Student: The target is a DbpA-like RNA binding protein from Bacilli.

Its sequence is: MQAPSEVDVGQGLDDFQRKINVGVELKKDRREQLNKQIMKLNFNGGKKKKFRAVDFVGTIAKLEGVTADDIGIITILDHATDVEILNGKGSLVLELMKNTTVKGKQLKVRRGNK

The starting minibinder is: SDEDEDIEPEEAWNIGWNFLDDDEDGEEAKSPRGIALARRAFRILRRIKEEGKWEEDDDLAELLEKMEKKLAELA

Computed backbone of the complex, before any changes:
């Protein structure tokens, strides 16, 4: 895999989304046999509020019923963060995160579009 | 209008919540450029609601209501 795709900044105007994703190892190359087990969550906090992938991992992996193995790709954008939740736990995490702070701030969260 | 097509619906949702924040990011978002961006996001989000999309998003109606009020205050 070549550099993360920031040659085109049309995706949410994030030409600075360059190597942030490298910290979470983008090569999640599972040919998921059950694609419906993955849910993308969108949080209204990104680089502008100083959020980093570790903030989301540290919070989400501590939720009851959730471990780090349930967290997929995290994409930190300027004003938002997308987090893949694996193993069919997307609805659980969505519900719990509506009342769980990240770095002490309650973020709005919704199910992201595929 | 034509400028609204550069903003994806998910981005508009995040722009709206950032516009409502009372922190430093929310203060910057209330600059003239930030207000223009919020107005564009509001139009996109209102269309989504009018078309019956994102019905499961309880926060969308709240977001629209709060954005409308704030934009009227800043007009």
């Amino acid at each position: 895999m070549q550099a993360p795709s920031e040659v085109d900044v049309g995706q949410g105007l994030d030409d600075f989304q360059r190597k942030i994703n490298v910290g979470v190892e983008l090569k999640k190359d599972r040919r998921e046999q059950l694609n419906k087990q993955i849910m993308k969550l969108n949080f209204n906090g990104g680089k502008k509020k100083k959020f980093r992938a570790v903030d989301f991992v540290g919070t989400i992996a501590k939720l009851e019923g959730v471990t780090a193995d349930d967290i997929g790709i995290i994409t930190i954008l300027d004003h938002a963060t997308d987090v893949e939740i694996l193993n069919g736990k997307g609805s659980l995490v969505l519900e719990l995160m509506k009342n769980t702070t990240v770095k002490g701030k309650q973020l709005k969260v919704r199910r992201g579009n595929k | 209008s034509d400028e609204d097509e550069d903003i994806e619906p998910e981005e508009a949702w995040n722009i709206g919540w950032n516009f409502l924040d009372d922190d430093e990011d929310g203060e910057e978002a209330k600059s003239p450029r930030g207000i223009a961006l919020a107005r564009r996001a509001f139009r996109i989000l209102r269309r989504i609601k009018e078309e019956g999309k994102w019905e499961e998003d309880d926060d969308l109606a709240e977001l629209l209501e709060k954005m409308e009020k704030k934009l009227a205050e800043l007009a």

All structures and binding effects here come from computation, and none from measurement.

In what direction, if any, would the binder swaps p.Glu10Tyr and p.Glu11Arg together move binding?

Tutor: Sharply downward, by prediction. In the binder's first helix, Glu10 forms salt bridges with target Lys40 and Arg110 and hydrogen-bonds to the backbone of target Asn113, while Glu11 has no steady partner. The mutant cannot be placed reliably on the target. Removing two negative charges and adding a positive one plausibly suits this basic patch poorly, but neither swap can be blamed alone.

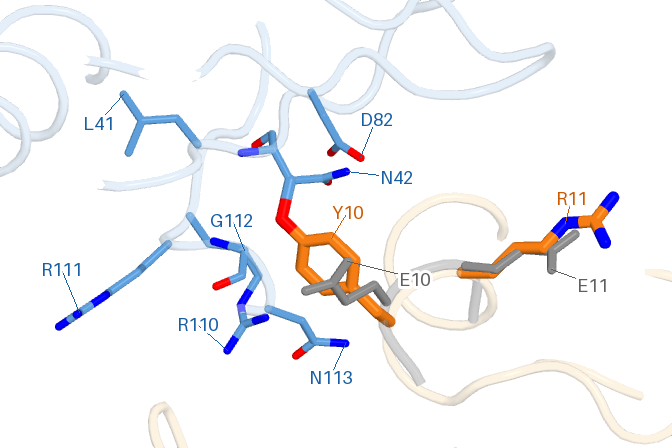
Swaps p.Glu10Tyr and p.Glu11Arg near target Asn42, Arg110 and Asn113, with old side chains gray, new ones orange and target residues blue. Only one of the repeated predictions is pictured each time, with dashes for its possible hydrogen bonds; some don't hold up in repeat predictions, and the text doesn't count them.

Student: Is p.Glu10Gln with p.Trp13Asp a favourable change?

Tutor: No, it is predicted to be unfavourable. Glutamine keeps roughly the shape of binder Glu10 but lacks its charge. Aspartate removes the broad ring that binder Trp13 lays against target Lys108, Val109 and Arg110. No dependable binding arrangement emerges, and either loss could matter.

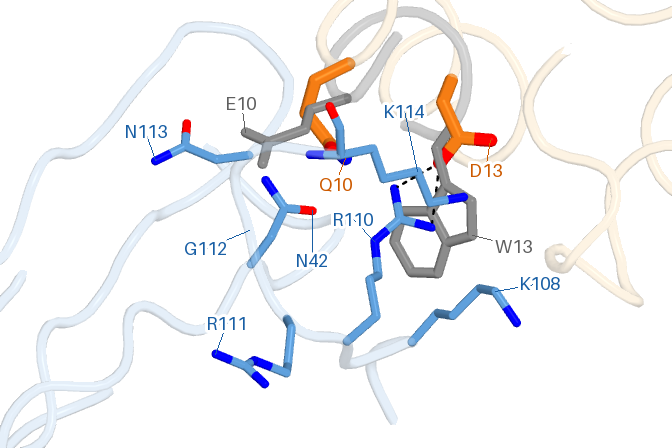
Swaps p.Glu10Gln and p.Trp13Asp beside target Lys108, Arg110 and Asn113.

Student: With p.Trp13Asp alone, does the binder become less sticky?

Tutor: Yes, less sticky in the model, and its placement is again uncertain. Lysine and arginine have long hydrocarbon stems that an aromatic ring can cover. A short aspartate probably cannot replace that packing, even though its charge complements theirs.

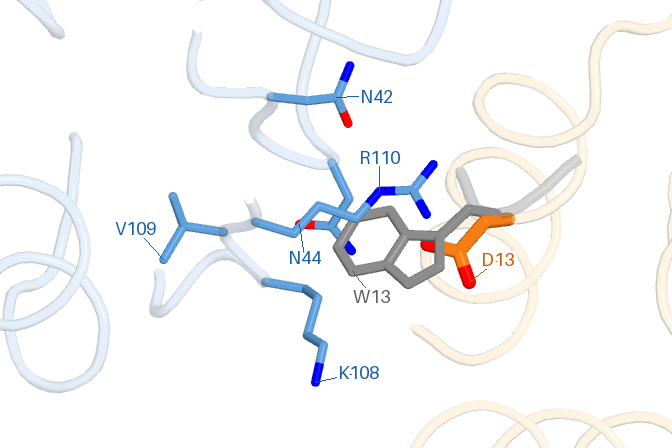
Swap p.Trp13Asp with target Lys108, Val109 and Arg110.

Student: What's p.Asn18Asp likely to do to binding?

Tutor: It is predicted to diminish it greatly. Binder Asn18, in the first helix, hydrogen-bonds to target Lys49. An acid beside a lysine sounds attractive, yet the mutant has no convincing fit. Aspartate loses the amide's ability to donate hydrogen bonds and is costlier to strip of water, which may explain the result.

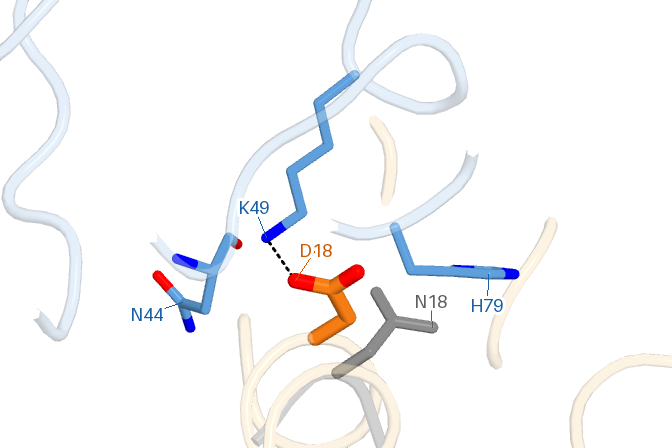
Swap p.Asn18Asp among target Asn44, Lys49 and His79.

Student: Which way, if any, would p.Asp57Pro move binding?

Tutor: Downward, as computed. Binder Asp57, in the third helix, makes a salt bridge with target Arg110. Proline removes the charge and may also disturb the helix. The mutant's position is too uncertain to separate these explanations.

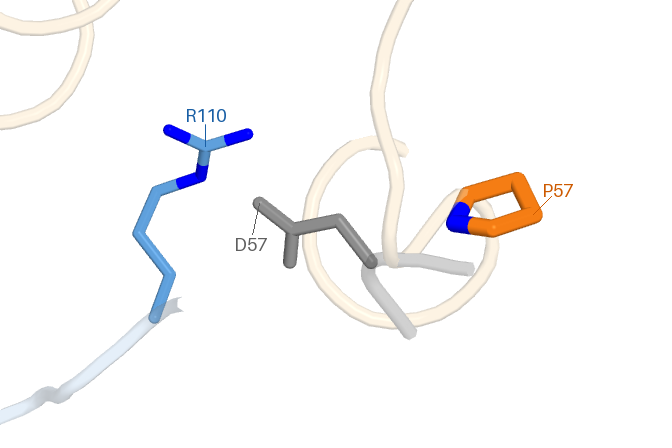
Swap p.Asp57Pro near target Arg110, with the mutant overlaid on the parent's pose.

Student: Does p.Glu11Arg with p.Trp54Tyr count as favourable?

Tutor: No, the prediction is unfavourable. Trp54, in a binder loop, rests against target Arg110, whereas the smaller tyrosine holds no lasting contact. Binder position 11 has no steady partner before or after, and the binder shifts on the target. Lost packing is a reasonable suspect, though the added positive charge may contribute.

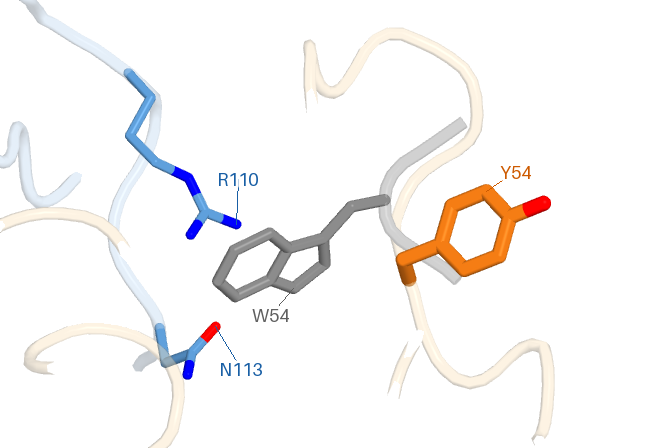
Swap p.Trp54Tyr beside target Arg110 and Asn113.

Student: Does p.Asn14Leu make the binder less sticky?

Tutor: Yes, it is expected to. In the first helix, binder Asn14 hydrogen-bonds to target Asn42 and sits against target Asn44 and Ala80. Leucine keeps that packing and also reaches target His79, but cannot make the hydrogen bond. Binder Glu10 loses its bond to the target Asn113 backbone as well. The extra nonpolar contact apparently fails to repay these losses.

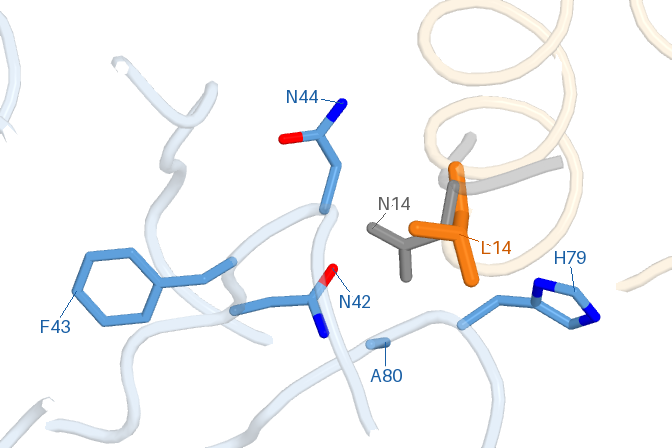
Swap p.Asn14Leu with target Asn42, Asn44, His79 and Ala80.

Student: What are p.Trp54Tyr and p.Asp59Glu likely to do together?

Tutor: Greatly diminish binding, the prediction says. The binder again gives up the tryptophan that lies against target Arg110, while Asp59, in its third helix, only grazes target Lys108 and Val109 to begin with. With no reliable structure for the mutant complex, the contacts do not explain so large a drop.

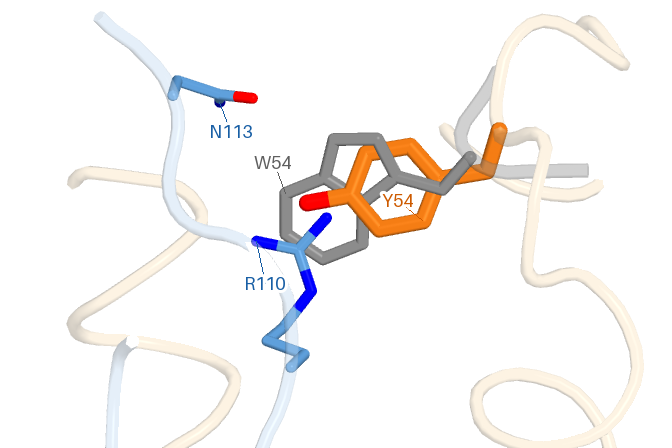
Swap p.Trp54Tyr near target Arg110 and Asn113, with the mutant superimposed on the parent's pose.

Student: In what direction, if any, would p.Gly26Tyr move binding?

Tutor: Upward, by prediction. Glycine in this binder loop has no steady contact. Tyrosine lies against target Lys48 and Lys49 and hydrogen-bonds to target His79. Binder Asn14 and Ile15 also gain contact with that histidine, although binder Trp13 loses some packing. The gain probably comes from extending the interface with a ring that can both pack and bond. This mutant replaces the starting design as the parent sequence.

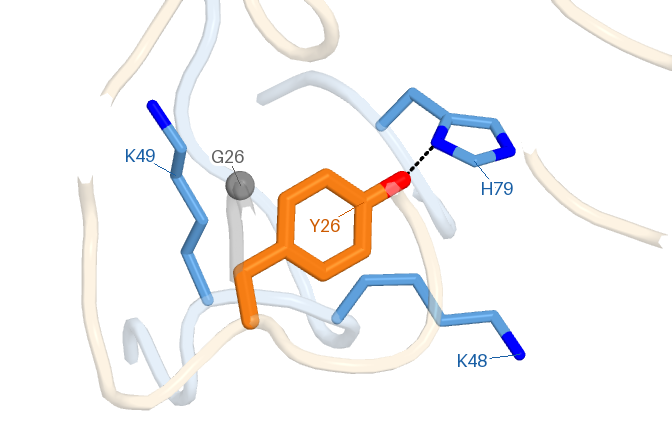
Swap p.Gly26Tyr with target Lys48, Lys49 and His79, the earlier binder overlaid on the mutant's pose.

Student: On this parent sequence, is p.Asn18Asp favourable?

Tutor: No, it is computed to be strongly unfavourable. Here binder Asn18 hydrogen-bonds to the backbones of target Asn44 and His79, as well as to target Lys49. The mutant once more lacks a trustworthy placement. A large loss on both backgrounds suggests that the site needs a neutral amide, able to both donate and accept hydrogen bonds.

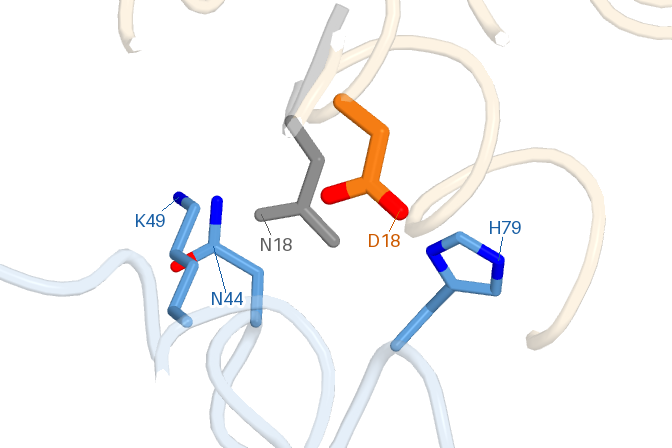
Swap p.Asn18Asp shown with target Asn44, Lys49 and His79.

Student: With p.Tyr26Thr, does the binder become less sticky?

Tutor: Yes, less sticky as modelled. Threonine keeps none of the tyrosine's contacts with target Lys48, Lys49 and His79. The salt bridges from binder Asp23 to target Lys105 and from binder Glu56 to target Arg110 also go. Like glycine, threonine seems too short to reach the target, so a hydroxyl alone is not enough.

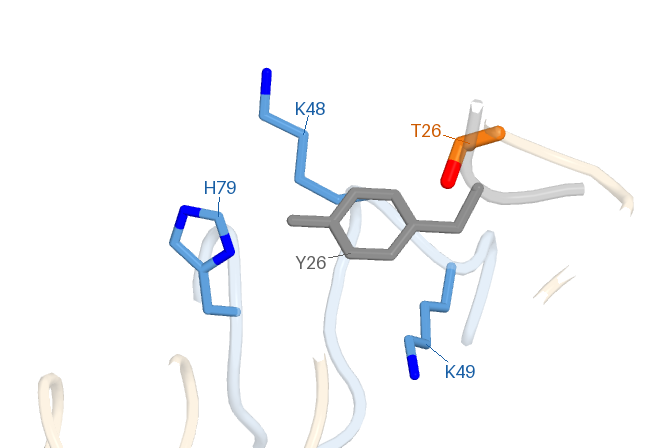
Swap p.Tyr26Thr beside target Lys48, Lys49 and His79.

Student: What's p.Glu10Trp likely to do?

Tutor: Diminish predicted binding by a wide margin. Binder Glu10 touches target Asn42, pairs with target Arg110 and bonds to the target Asn113 backbone. With tryptophan, no clear binding mode appears. Every mutant that replaces this glutamate fares worse, which suggests that its acid group is valuable despite the like charge of nearby target Asp82.

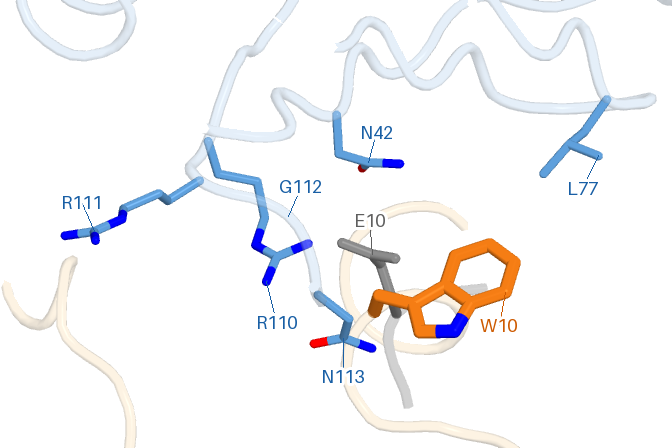
Swap p.Glu10Trp near target Asn42, Arg110 and Asn113.

Student: Which way, if any, would p.Asp23Phe with p.Leu37Phe move binding?

Tutor: Far downward, in the model. Binder loop residue Asp23 forms a salt bridge with target Lys105, while phenylalanine there finds no stable partner. Position 37, in the binder's second helix, only brushes target His79 with either side chain. The lost bridge is a plausible cause, but first-helix contacts also rearrange, and this mutant isolates neither swap.

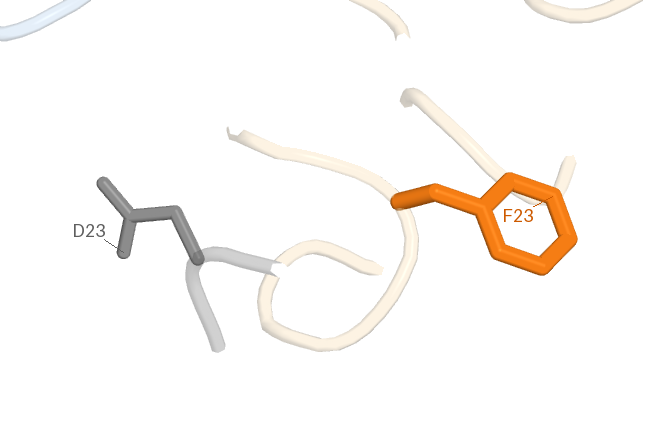
Swap p.Asp23Phe, with the earlier binder overlaid on the mutant's pose and no target residue near enough to draw.

Student: Is p.Glu11Tyr with p.Arg33Lys a favourable change?

Tutor: Yes, it is predicted to be highly favourable. Binder Glu11 only skims target His79, whereas tyrosine settles against target Leu77, His79 and Ala80 and hydrogen-bonds to that histidine's backbone. This partly nonpolar loop seems well suited to an aromatic ring. Elsewhere, binder Trp13 and Trp17 gain packing, while binder Tyr26 loses its hydrogen bond to target His79.

Position 33, in the binder's second helix, has no steady contact either way. The contacts therefore point to the new tyrosine, although its share cannot be proved without a single swap. Both swaps enter the parent sequence.

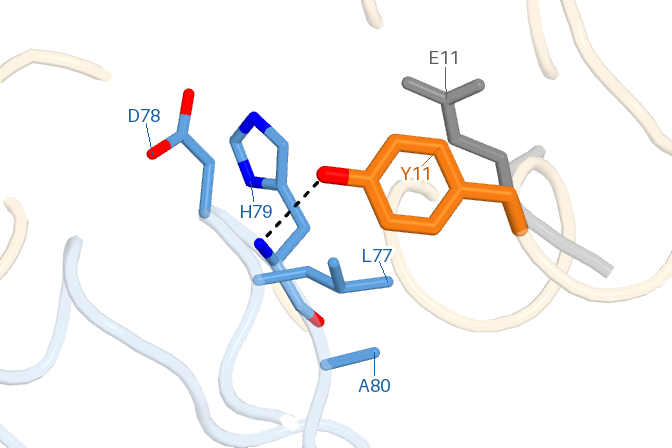
Swap p.Glu11Tyr with target Leu77, Asp78, His79 and Ala80.

Student: Does p.Trp54Asp leave the binder less sticky?

Tutor: Yes, by prediction it does. The tryptophan's contact with target Arg110 disappears, and aspartate forms no salt bridge in its place. Binder Glu10 also trades its bridge to target Arg110 for one to target Lys40. As with tyrosine at position 54, the smaller side chain seems unable to cover the arginine.

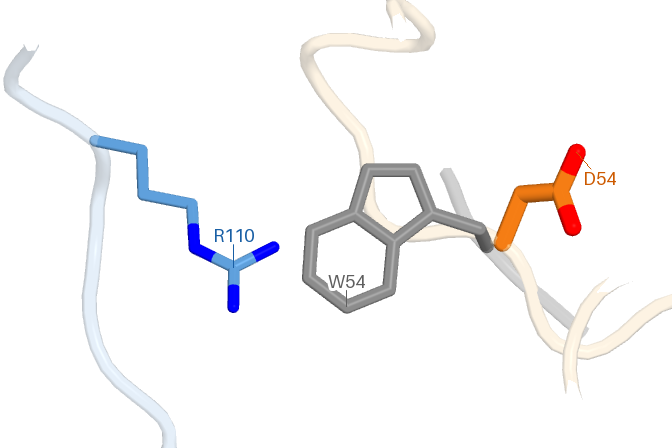
Swap p.Trp54Asp beside target Arg110.

Student: What's p.Glu28Asp likely to do to binding?

Tutor: It is expected to enhance it. This binder loop residue forms a salt bridge with target Lys48 both before and after, so the contacts do not explain the gain. Perhaps the shorter side chain gives up less freedom on pairing. The swap joins the parent sequence.

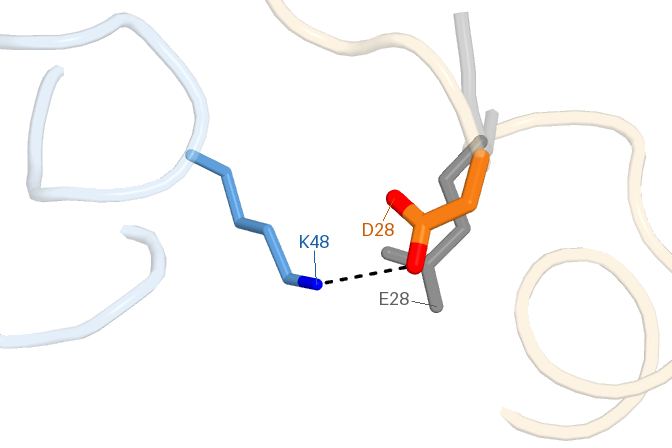
Swap p.Glu28Asp beside target Lys48.

Student: In what direction, if any, would p.Asp23Leu move binding?

Tutor: Steeply downward, as computed. Binder Asp23 lies against target Lys49 and Lys105 and forms a salt bridge with the latter. Leucine holds neither. Binder Asp21 and Asp25 also lose packing, and a new bridge from binder Asp22 to target Lys49 does not compensate. Together with the phenylalanine mutant, this suggests that an acid suits position 23 far better than a nonpolar group.

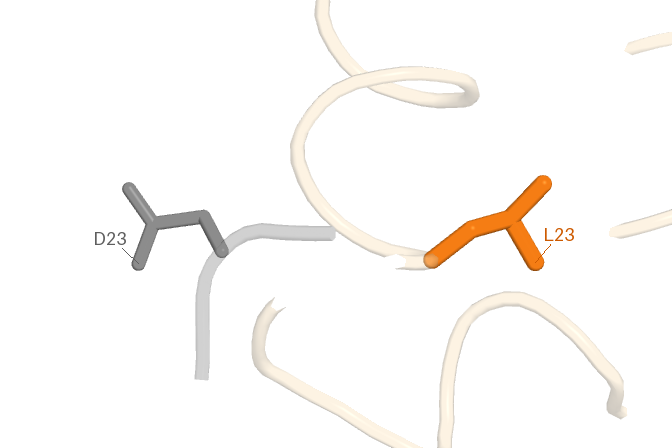
Swap p.Asp23Leu, with the earlier binder superimposed on the mutant's pose and no target residue close enough to show.

Student: Which design is best overall?

Tutor: The one carrying p.Glu11Tyr, p.Gly26Tyr, p.Glu28Asp and p.Arg33Lys. It is predicted to bind far better than the starting design, and its interface is modelled with confidence.

Its sequence is: SDEDEDIEPEYAWNIGWNFLDDDEDYEDAKSPKGIALARRAFRILRRIKEEGKWEEDDDLAELLEKMEKKLAELA

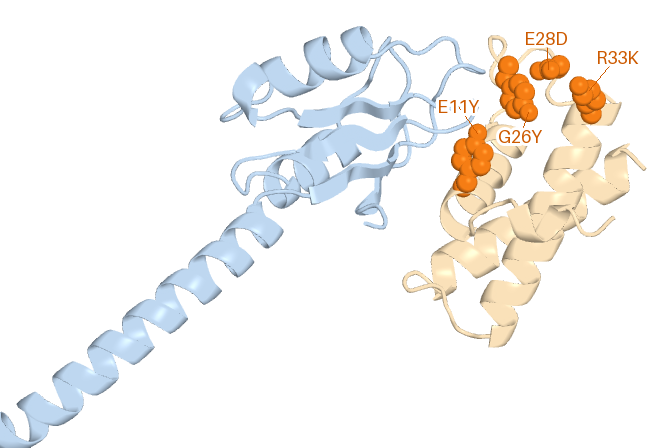
The whole final complex, with the target pale blue, the binder pale orange and the side chains that differ from the start as orange spheres.

Student: What does this target want from a binder?

Tutor: The predictions favour a first helix with glutamate at 10 for target Arg110, tyrosine at 11 for the target loop around His79, and tryptophan at 13 across target Lys108 and Arg110. Asparagines at binder positions 14 and 18 supply hydrogen bonds.

In the binder's loops, they favour aspartates at 23 and 28 facing target Lys105 and Lys48, tyrosine at 26 reaching target Lys48 and His79, and tryptophan at 54 against target Arg110.

They argue against aromatic rings at binder position 10, leucine at 14, nonpolar groups at 23, small residues at 26 and proline at 57. They also warn against adding acids simply because the target surface is basic: aspartate at binder position 13, 18 or 54 lowers predicted binding, even though each lies beside a lysine or arginine of the target.